Student: This site on a PTS EIIA type-1 domain-containing protein from Actinomycetes mixes exposed hydrophobic side chains with histidines and charged groups. How does a 68-residue minibinder cover the greasy surface while accommodating its polar neighbours?

The target is: MEETAEASPATAAPKGEPVGLVKPVLGHIVTLEEVPDPVFSGRVMGDGFAVIPTDGTFRAPVAGKLMLVAKTLHAYAIKADNGAEVLVHIGIDTVKLKGEGFIGLRDQGDRVEVGDPIVQVDMAAVTPQVPSMATPVLVTNSKKFAVSAVDLGATDGEPVVTVTPK

The starting binder is: QKTLEELKKEFVKYLEEKVKEYKKEDPEYAKQPSKRMLRILSDLEFRFSLEERKMLLPFFKELIDKIQ

Computed backbone of the complex, before any changes:
């Protein structure tokens, strides 16, 4: 019998350990080079991957602190327990919608676990108004973290990349 | 219709102005990579069309590095 309900309250990975990033939304995985915006495809803002979504529930790709939720709800960032800062940018040019079609489900400052819903998007209303719903997932402090090759075949809940402190 | 050189000048000028505003609003701006990233991305999306951003692609990293 185990009880190790360990759940230890702060079952955060120790600093220095790798963490996996899963898809934040159902869809198929693409590389950043396939995102139709050079801000992302040029990797100027960090390393990572992207998802072309098939549904509108955008979730935590990694456990940690929800350190940032954009006022217009088109982006959010999580500070993973190993210190990696992971930014999810929902679609391209979606900031111009000023939050229309987006519903925030969690508050900035909340602790989140992998898969926790963060933002709900009305995809039917939003998709026709923007150039693309491709959704980059970026490690913004990548000078301090190595990002593995993208596993294009990862399924829901499987790591797409692993992020390791340098 | 803008030339690439005109667009590069507008890009640099706009972002320099915005970074000054961010630092004035938030003294810890430089210490918050994700917040900094989001503000820059949002400002670029508002000010420059996707087509203008594509024209800047070959120079994008250089231009961003000069501002940060």
């Amino acid at each position: 019998m185990e009880e190790t309900a360990e759940a230890s309250p702060a079952t955060a990975a120790p600093k220095g350990e790798p963490v996996g990033l899963v898809k934040p939304v159902l869809g198929h995985i693409v590389t950043l080079e396939e995102v139709p915006d050079p801000v992302f495809s040029g990797r100027v803002m960090g390393d990572g991957f992207a998802v072309i979504p098939t549904d509108g529930t955008f979730r935590a790709p990694v456990a940690g602190k929800l350190m940032l939720v954009a006022k217009t709800l088109h982006a959010y960032a999580i500070k993973a327990d190993n210190g990696a800062e992971v930014l999810v940018h929902i679609g391209i040019d979606t900031v111009k919608l000023k939050g229309e079609g987006f519903i925030g489900l969690r508050d900035q400052g909340d602790r989140v676990e992998v898969g926790d819903p963060i933002v709900q998007v009305d995809m039917a209303a939003v998709t026709p108004q923007v150039p693309s719903m491709a959704t980059p997932v970026l490690v913004t402090n990548s000078k301090k973290f190595a990002v593995s090759a993208v596993d294009l075949g990862a399924t829901d809940g499987e790591p797409v990349v692993t992020v390791t402190p340098k | 219709q803008k030339t690439l050189e005109e667009l590069k000048k507008e890009f640099v000028k706009y972002l320099e102005e915005k970074v000054k505003e961010y630092k004035k609003e938030d003294p810890e701006y430089a210490k918050q990579p994700s917040k900094r990233m989001l503000r820059i991305l949002s400002d670029l999306e508002f000010r420059f069309s996707l087509e203008e951003r594509k024209m800047l692609l070959p120079f994008f990293k250089e231009l961003i590095d000069k501002i940060q």

Tutor: We can follow that through mutations, each trial being compared with the parent sequence, the best design so far. All structures and binding outcomes here are computed, and none is measured.

Student: Does S42N/F46E weaken or strengthen the association with the target?

Tutor: It is predicted to strengthen it, and becomes the parent sequence. On binder helix 2, N42 hydrogen-bonds to target H74 and rests against V95, both of which serine only grazes. E46 keeps phenylalanine's contact with target V95 and trades K96 packing for a salt bridge to K98. Either new polar pairing could contribute.

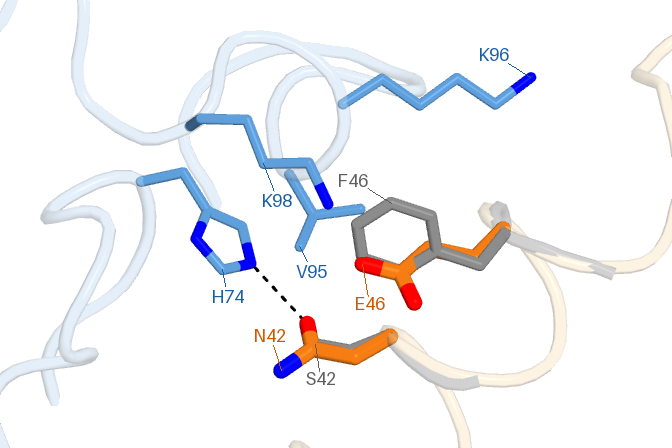
F46E and S42N beside target H74, V95, K96 and K98, with old side chains gray, new ones orange and target residues blue. These views use one predicted model apiece and draw its polar contacts as dashes; only those that persist from model to model count as bonds in the text.

Student: Does P33L/L44K/K54F show enhanced affinity over the parent sequence?

Tutor: No, predicted affinity is greatly diminished, and no reliable pose emerges. In the parent, P33 lies against target E85, T140 and N141, while binder L44 and K54 skim the surface. Placing lysine near hydrophobic target V39 and M45 may be costly, but the three effects cannot be separated.

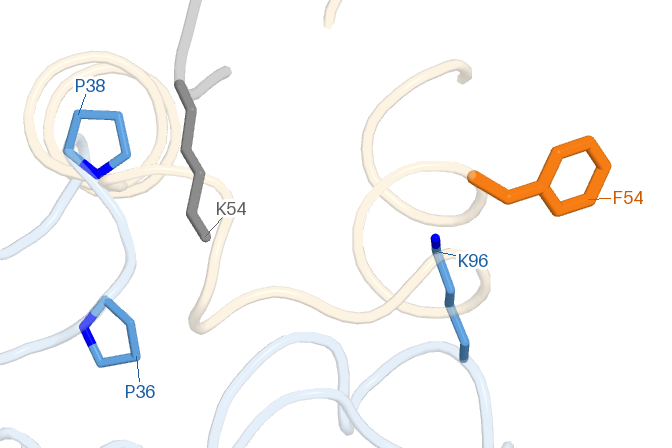
K54F, laid onto the parent's pose, near target P36, P38 and K96.

Student: If M37N/L41R/E45D/F60L goes in, is the complex more or less stable?

Tutor: Far less stable in the prediction, with the binder's placement uncertain. The parent's M37, L41 and F60 together cover target V39, F40, V44 and M45, which probably suit asparagine and arginine poorly. Shortening binder E45 might also compromise its hydrogen bond to target H89.

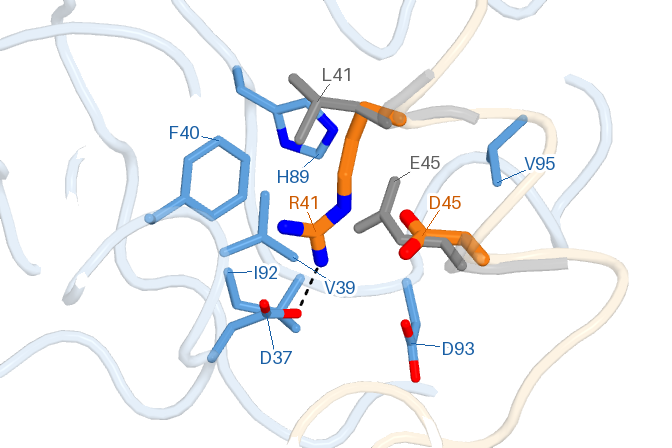
E45D and L41R among target V39, F40, H89 and D93.

Student: Briefly: S34T/L50I and binding?

Tutor: No clear predicted effect, so the parent stays. T34 preserves serine's hydrogen bonding to target E85 and T140, while I50, on helix 3, keeps target P131 but leaves D37. Binder P33 loses its contacts, and binder K35 gains target L68.

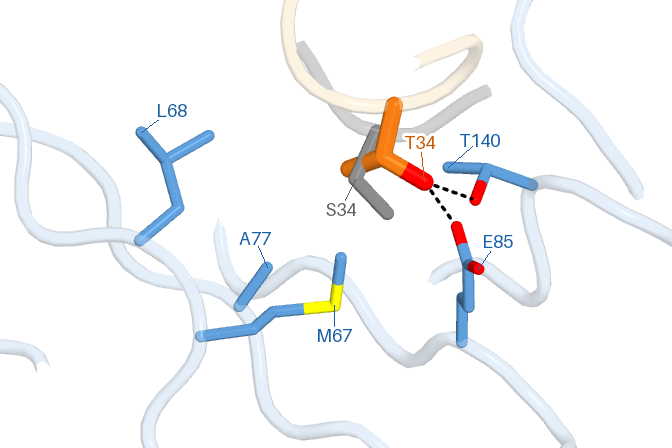
S34T beside target M67, E85 and T140.

Student: Could you help me understand how S34Q/N42Y/K54Y affects recognition?

Tutor: Predicted recognition suffers badly. Q34 and Y42 still touch the target, but the hydrogen bonds to its E85, T140 and H74 disappear. Those losses may outweigh the new bond from binder Y54 to the backbone of target D37.

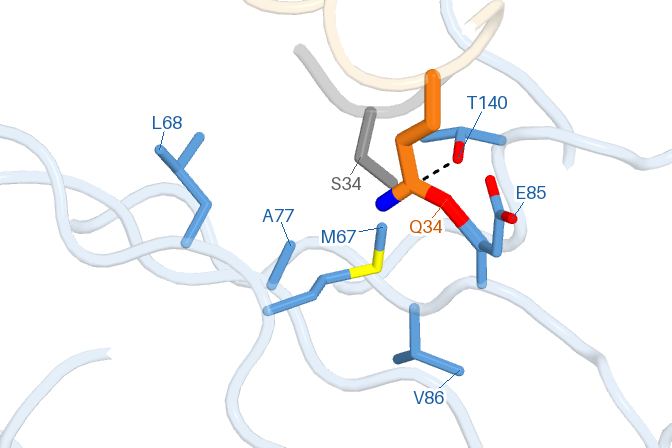
S34Q beside target L68, E85 and T140.

Student: Does P33D/L50F/F60Y weaken or strengthen the association?

Tutor: It greatly weakens the modelled association. D33 brings negative charge close to target E85, a likely repulsion, and binder E45 loses hydrogen bonds to target H89 and the D93 backbone. F50 spreads across target P36, D37 and P38, apparently without compensating.

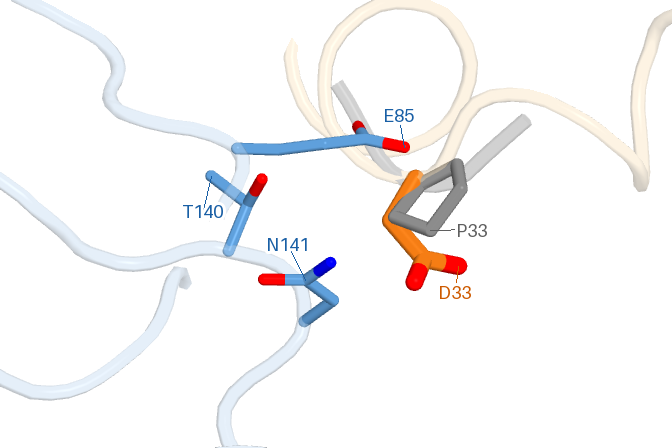
P33D near target E85, T140 and N141.

Student: Does S34Y/M37Q/L41M/N42L show enhanced affinity?

Tutor: No, computed affinity is sharply diminished. Y34 and L42 make none of their predecessors' hydrogen bonds. Q37 lets go of target M45 and T140, and M41 keeps target M45 but loses V39, F40 and H89. Polar pairing and hydrophobic coverage erode together.

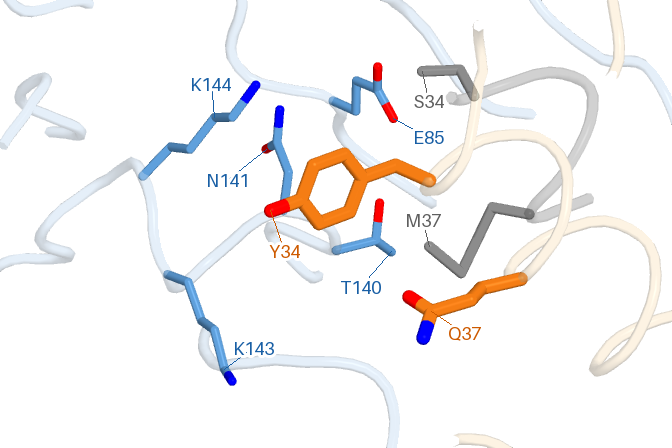
S34Y and M37Q near target E85, T140 and K144, with the old binder laid onto the new pose.

Student: With Y22K/S34T/D43V/L50I, is the complex more or less stable?

Tutor: More stable, by prediction, and all four mutations carry forward. T34 again bonds to target E85 and T140, while I50 only brushes the surface. Since S34T/L50I alone changes little, Y22K or D43V probably matters, perhaps indirectly: V43 has no lasting contact, and K22, on helix 1, approaches the like-charged target K71. Binder E25 does gain a salt bridge to that lysine, and binder L57 reaches target V39.

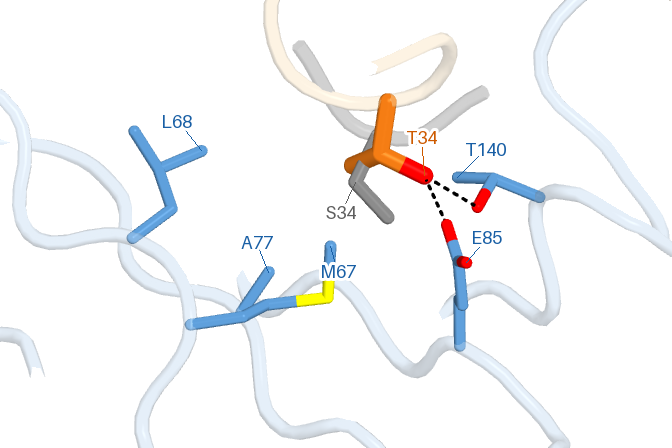
S34T near target A77, E85 and T140.

Student: In short: E25L/R53I and binding?

Tutor: It severely impairs predicted binding, leaving no trustworthy pose. The parent's E25 pairs with target K71, and its R53 with target D37 and D93. Hydrophobic replacements cannot form these salt bridges, a plausible cause, though neither mutation is isolated.

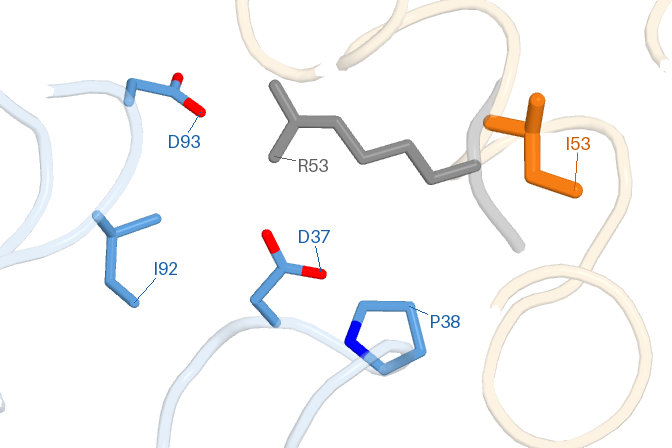
R53I, laid onto the parent's pose, near target D37 and D93.

Student: I wonder what M37L/E45N does to recognition.

Tutor: Recognition is expected to suffer. L37 retains target T140 but loses methionine's contact with target M45. N45 sits against target D93, without glutamate's bond to H89 or contact with V95. Both replacements may lack the reach.

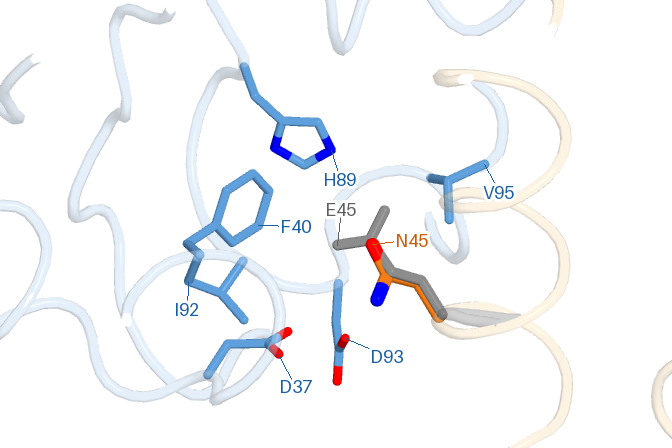
E45N among target H89, D93 and V95.

Student: Does T34K/E46W/F60M weaken or strengthen the association?

Tutor: It weakens it in the prediction. K34 gains a salt bridge to target E85, and W46 lies across target V95, K96 and K98. However, M60 barely reaches the target V39, V44 and M45 patch that phenylalanine covers, and binder L38, L41 and N42 each lose packing. The gains seem not to repay that.

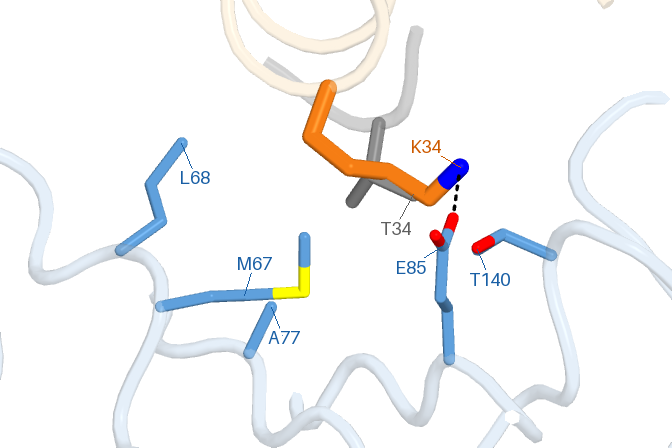
T34K beside target M67, E85 and T140.

Student: Does E45S/I50K enhance affinity over the parent sequence?

Tutor: No, predicted affinity is comparable, and the parent stays. S45 gives up the bond to target H89, K50 finds no steady partner, and binder R53 loses its bridge to target D37. Removing glutamate's charge near target D37 and D93 might compensate, although E45N removes it too, in a variant that fares worse.

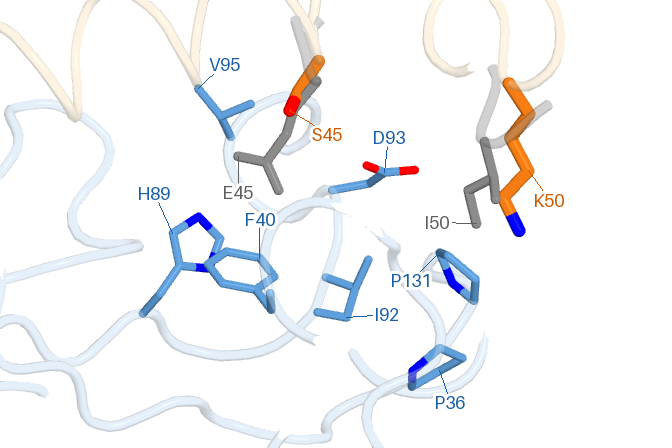
E45S and I50K near target H89, D93 and P131.

Student: Would M37F/F60Y make the complex more or less stable?

Tutor: About equally stable as modelled, so neither is kept. F37 matches methionine's contacts with target M45 and T140, and Y60 still covers target V39 and V44. Aromatic rings appear to preserve enough packing at both positions.

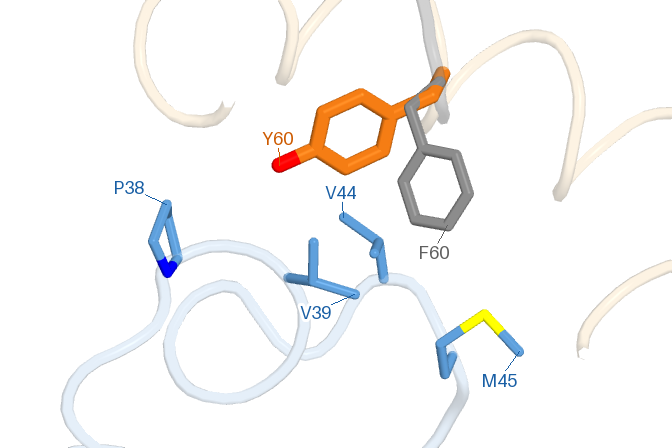
F60Y beside target V39, V44 and M45.

Student: Briefly: Q32N/R47L/L63I and binding?

Tutor: No appreciable predicted effect, and the parent stands. N32, in a binder loop, just grazes target M67 and E85. Binder positions 47 and 63 make no sustained contact before or after.

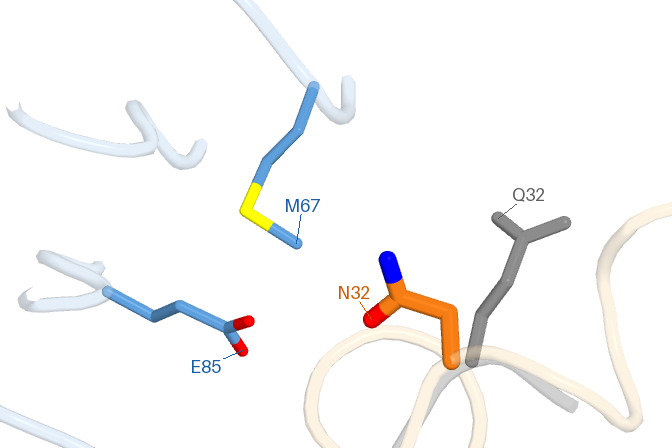
Q32N near target M67 and E85.

Student: Could you explain how Q32N/N42S/R47L affects recognition?

Tutor: Predicted recognition improves, making this the parent sequence. The contacts do not explain why: restoring S42 gives up the hydrogen bond to target H74, while binder N32 makes only glancing contact and L47 has no steady partner.

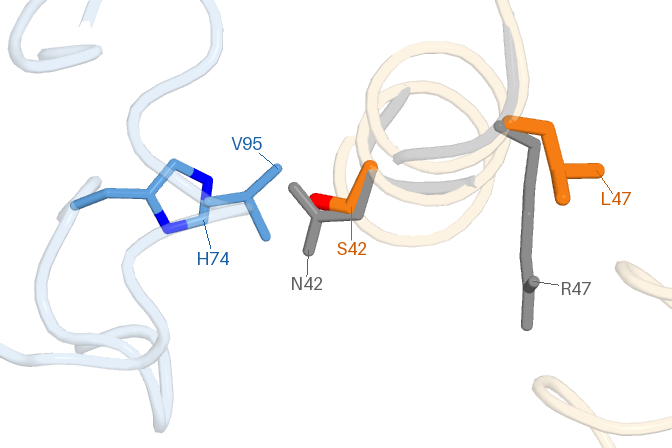
N42S and R47L, with target H74 and V95.

Student: Does R36Q/R39T/S42N weaken or strengthen the association?

Tutor: Neither, by prediction, so the parent remains. N42 regains its bond to target H74 and contact with V95. Binder positions 36 and 39, on helix 2, hold no lasting target contact either way.

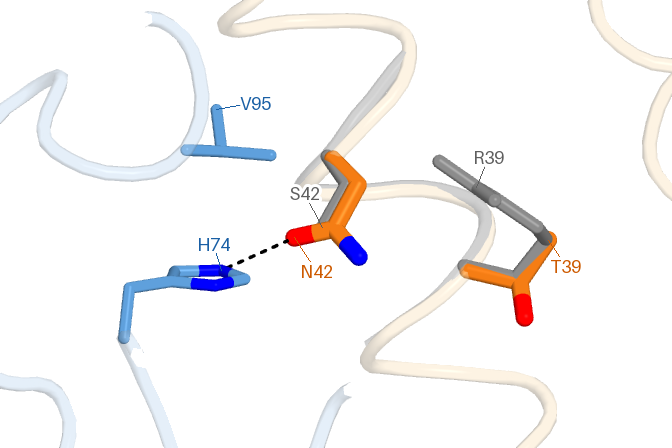
S42N and R39T, with target H74 and V95.

Student: Does R39T/S42N alone show enhanced affinity?

Tutor: No, computed affinity is comparable, and it is not kept. N42 again bonds to target H74 where serine hardly touches, suggesting that this bond is optional here.

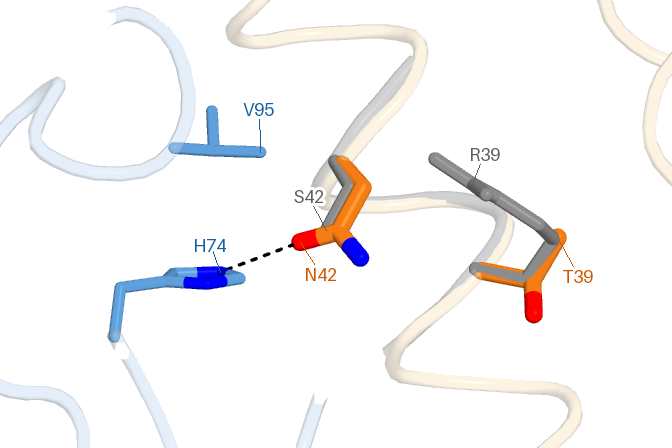
Binder mutations S42N and R39T shown with target H74 and V95.

Student: Which design is best overall?

Tutor: The one produced by Q32N/N42S/R47L. It differs from the start by Y22K/Q32N/S34T/D43V/F46E/R47L/L50I and is predicted to bind far better, with a confidently modelled interface.

Its sequence is: QKTLEELKKEFVKYLEEKVKEKKKEDPEYAKNPTKRMLRILSVLEELFSIEERKMLLPFFKELIDKIQ

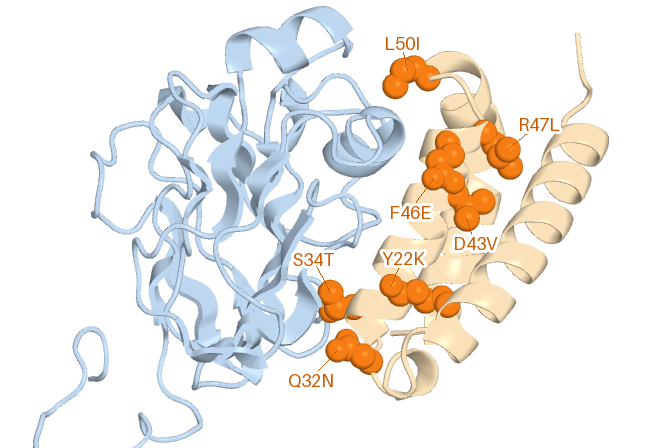
The final complex, with the target pale blue, the binder pale orange and side chains that differ from the start as orange spheres.

Student: What does this target want from a binder?

Tutor: The predictions favor substantial hydrophobic side chains at binder positions 37, 41, 57 and 60, covering target P38, V39, F40, V44 and M45, with binder L38 against target L68 and A75. Around them, they favor a small hydroxyl side chain at 34 for target E85 and T140, arginine at 53 for target D37 and D93, and glutamate at 25 for target K71. The hydrogen bonds from binder positions 42 and 45 look negotiable.

Because the mutations come in groups, individual preferences remain inferences. Still, the predictions argue against polar residues at 37 or 41, reduced packing at 60, bulky residues at 34, an acid at 33, and stripping away the salt bridges at 25 and 53 together.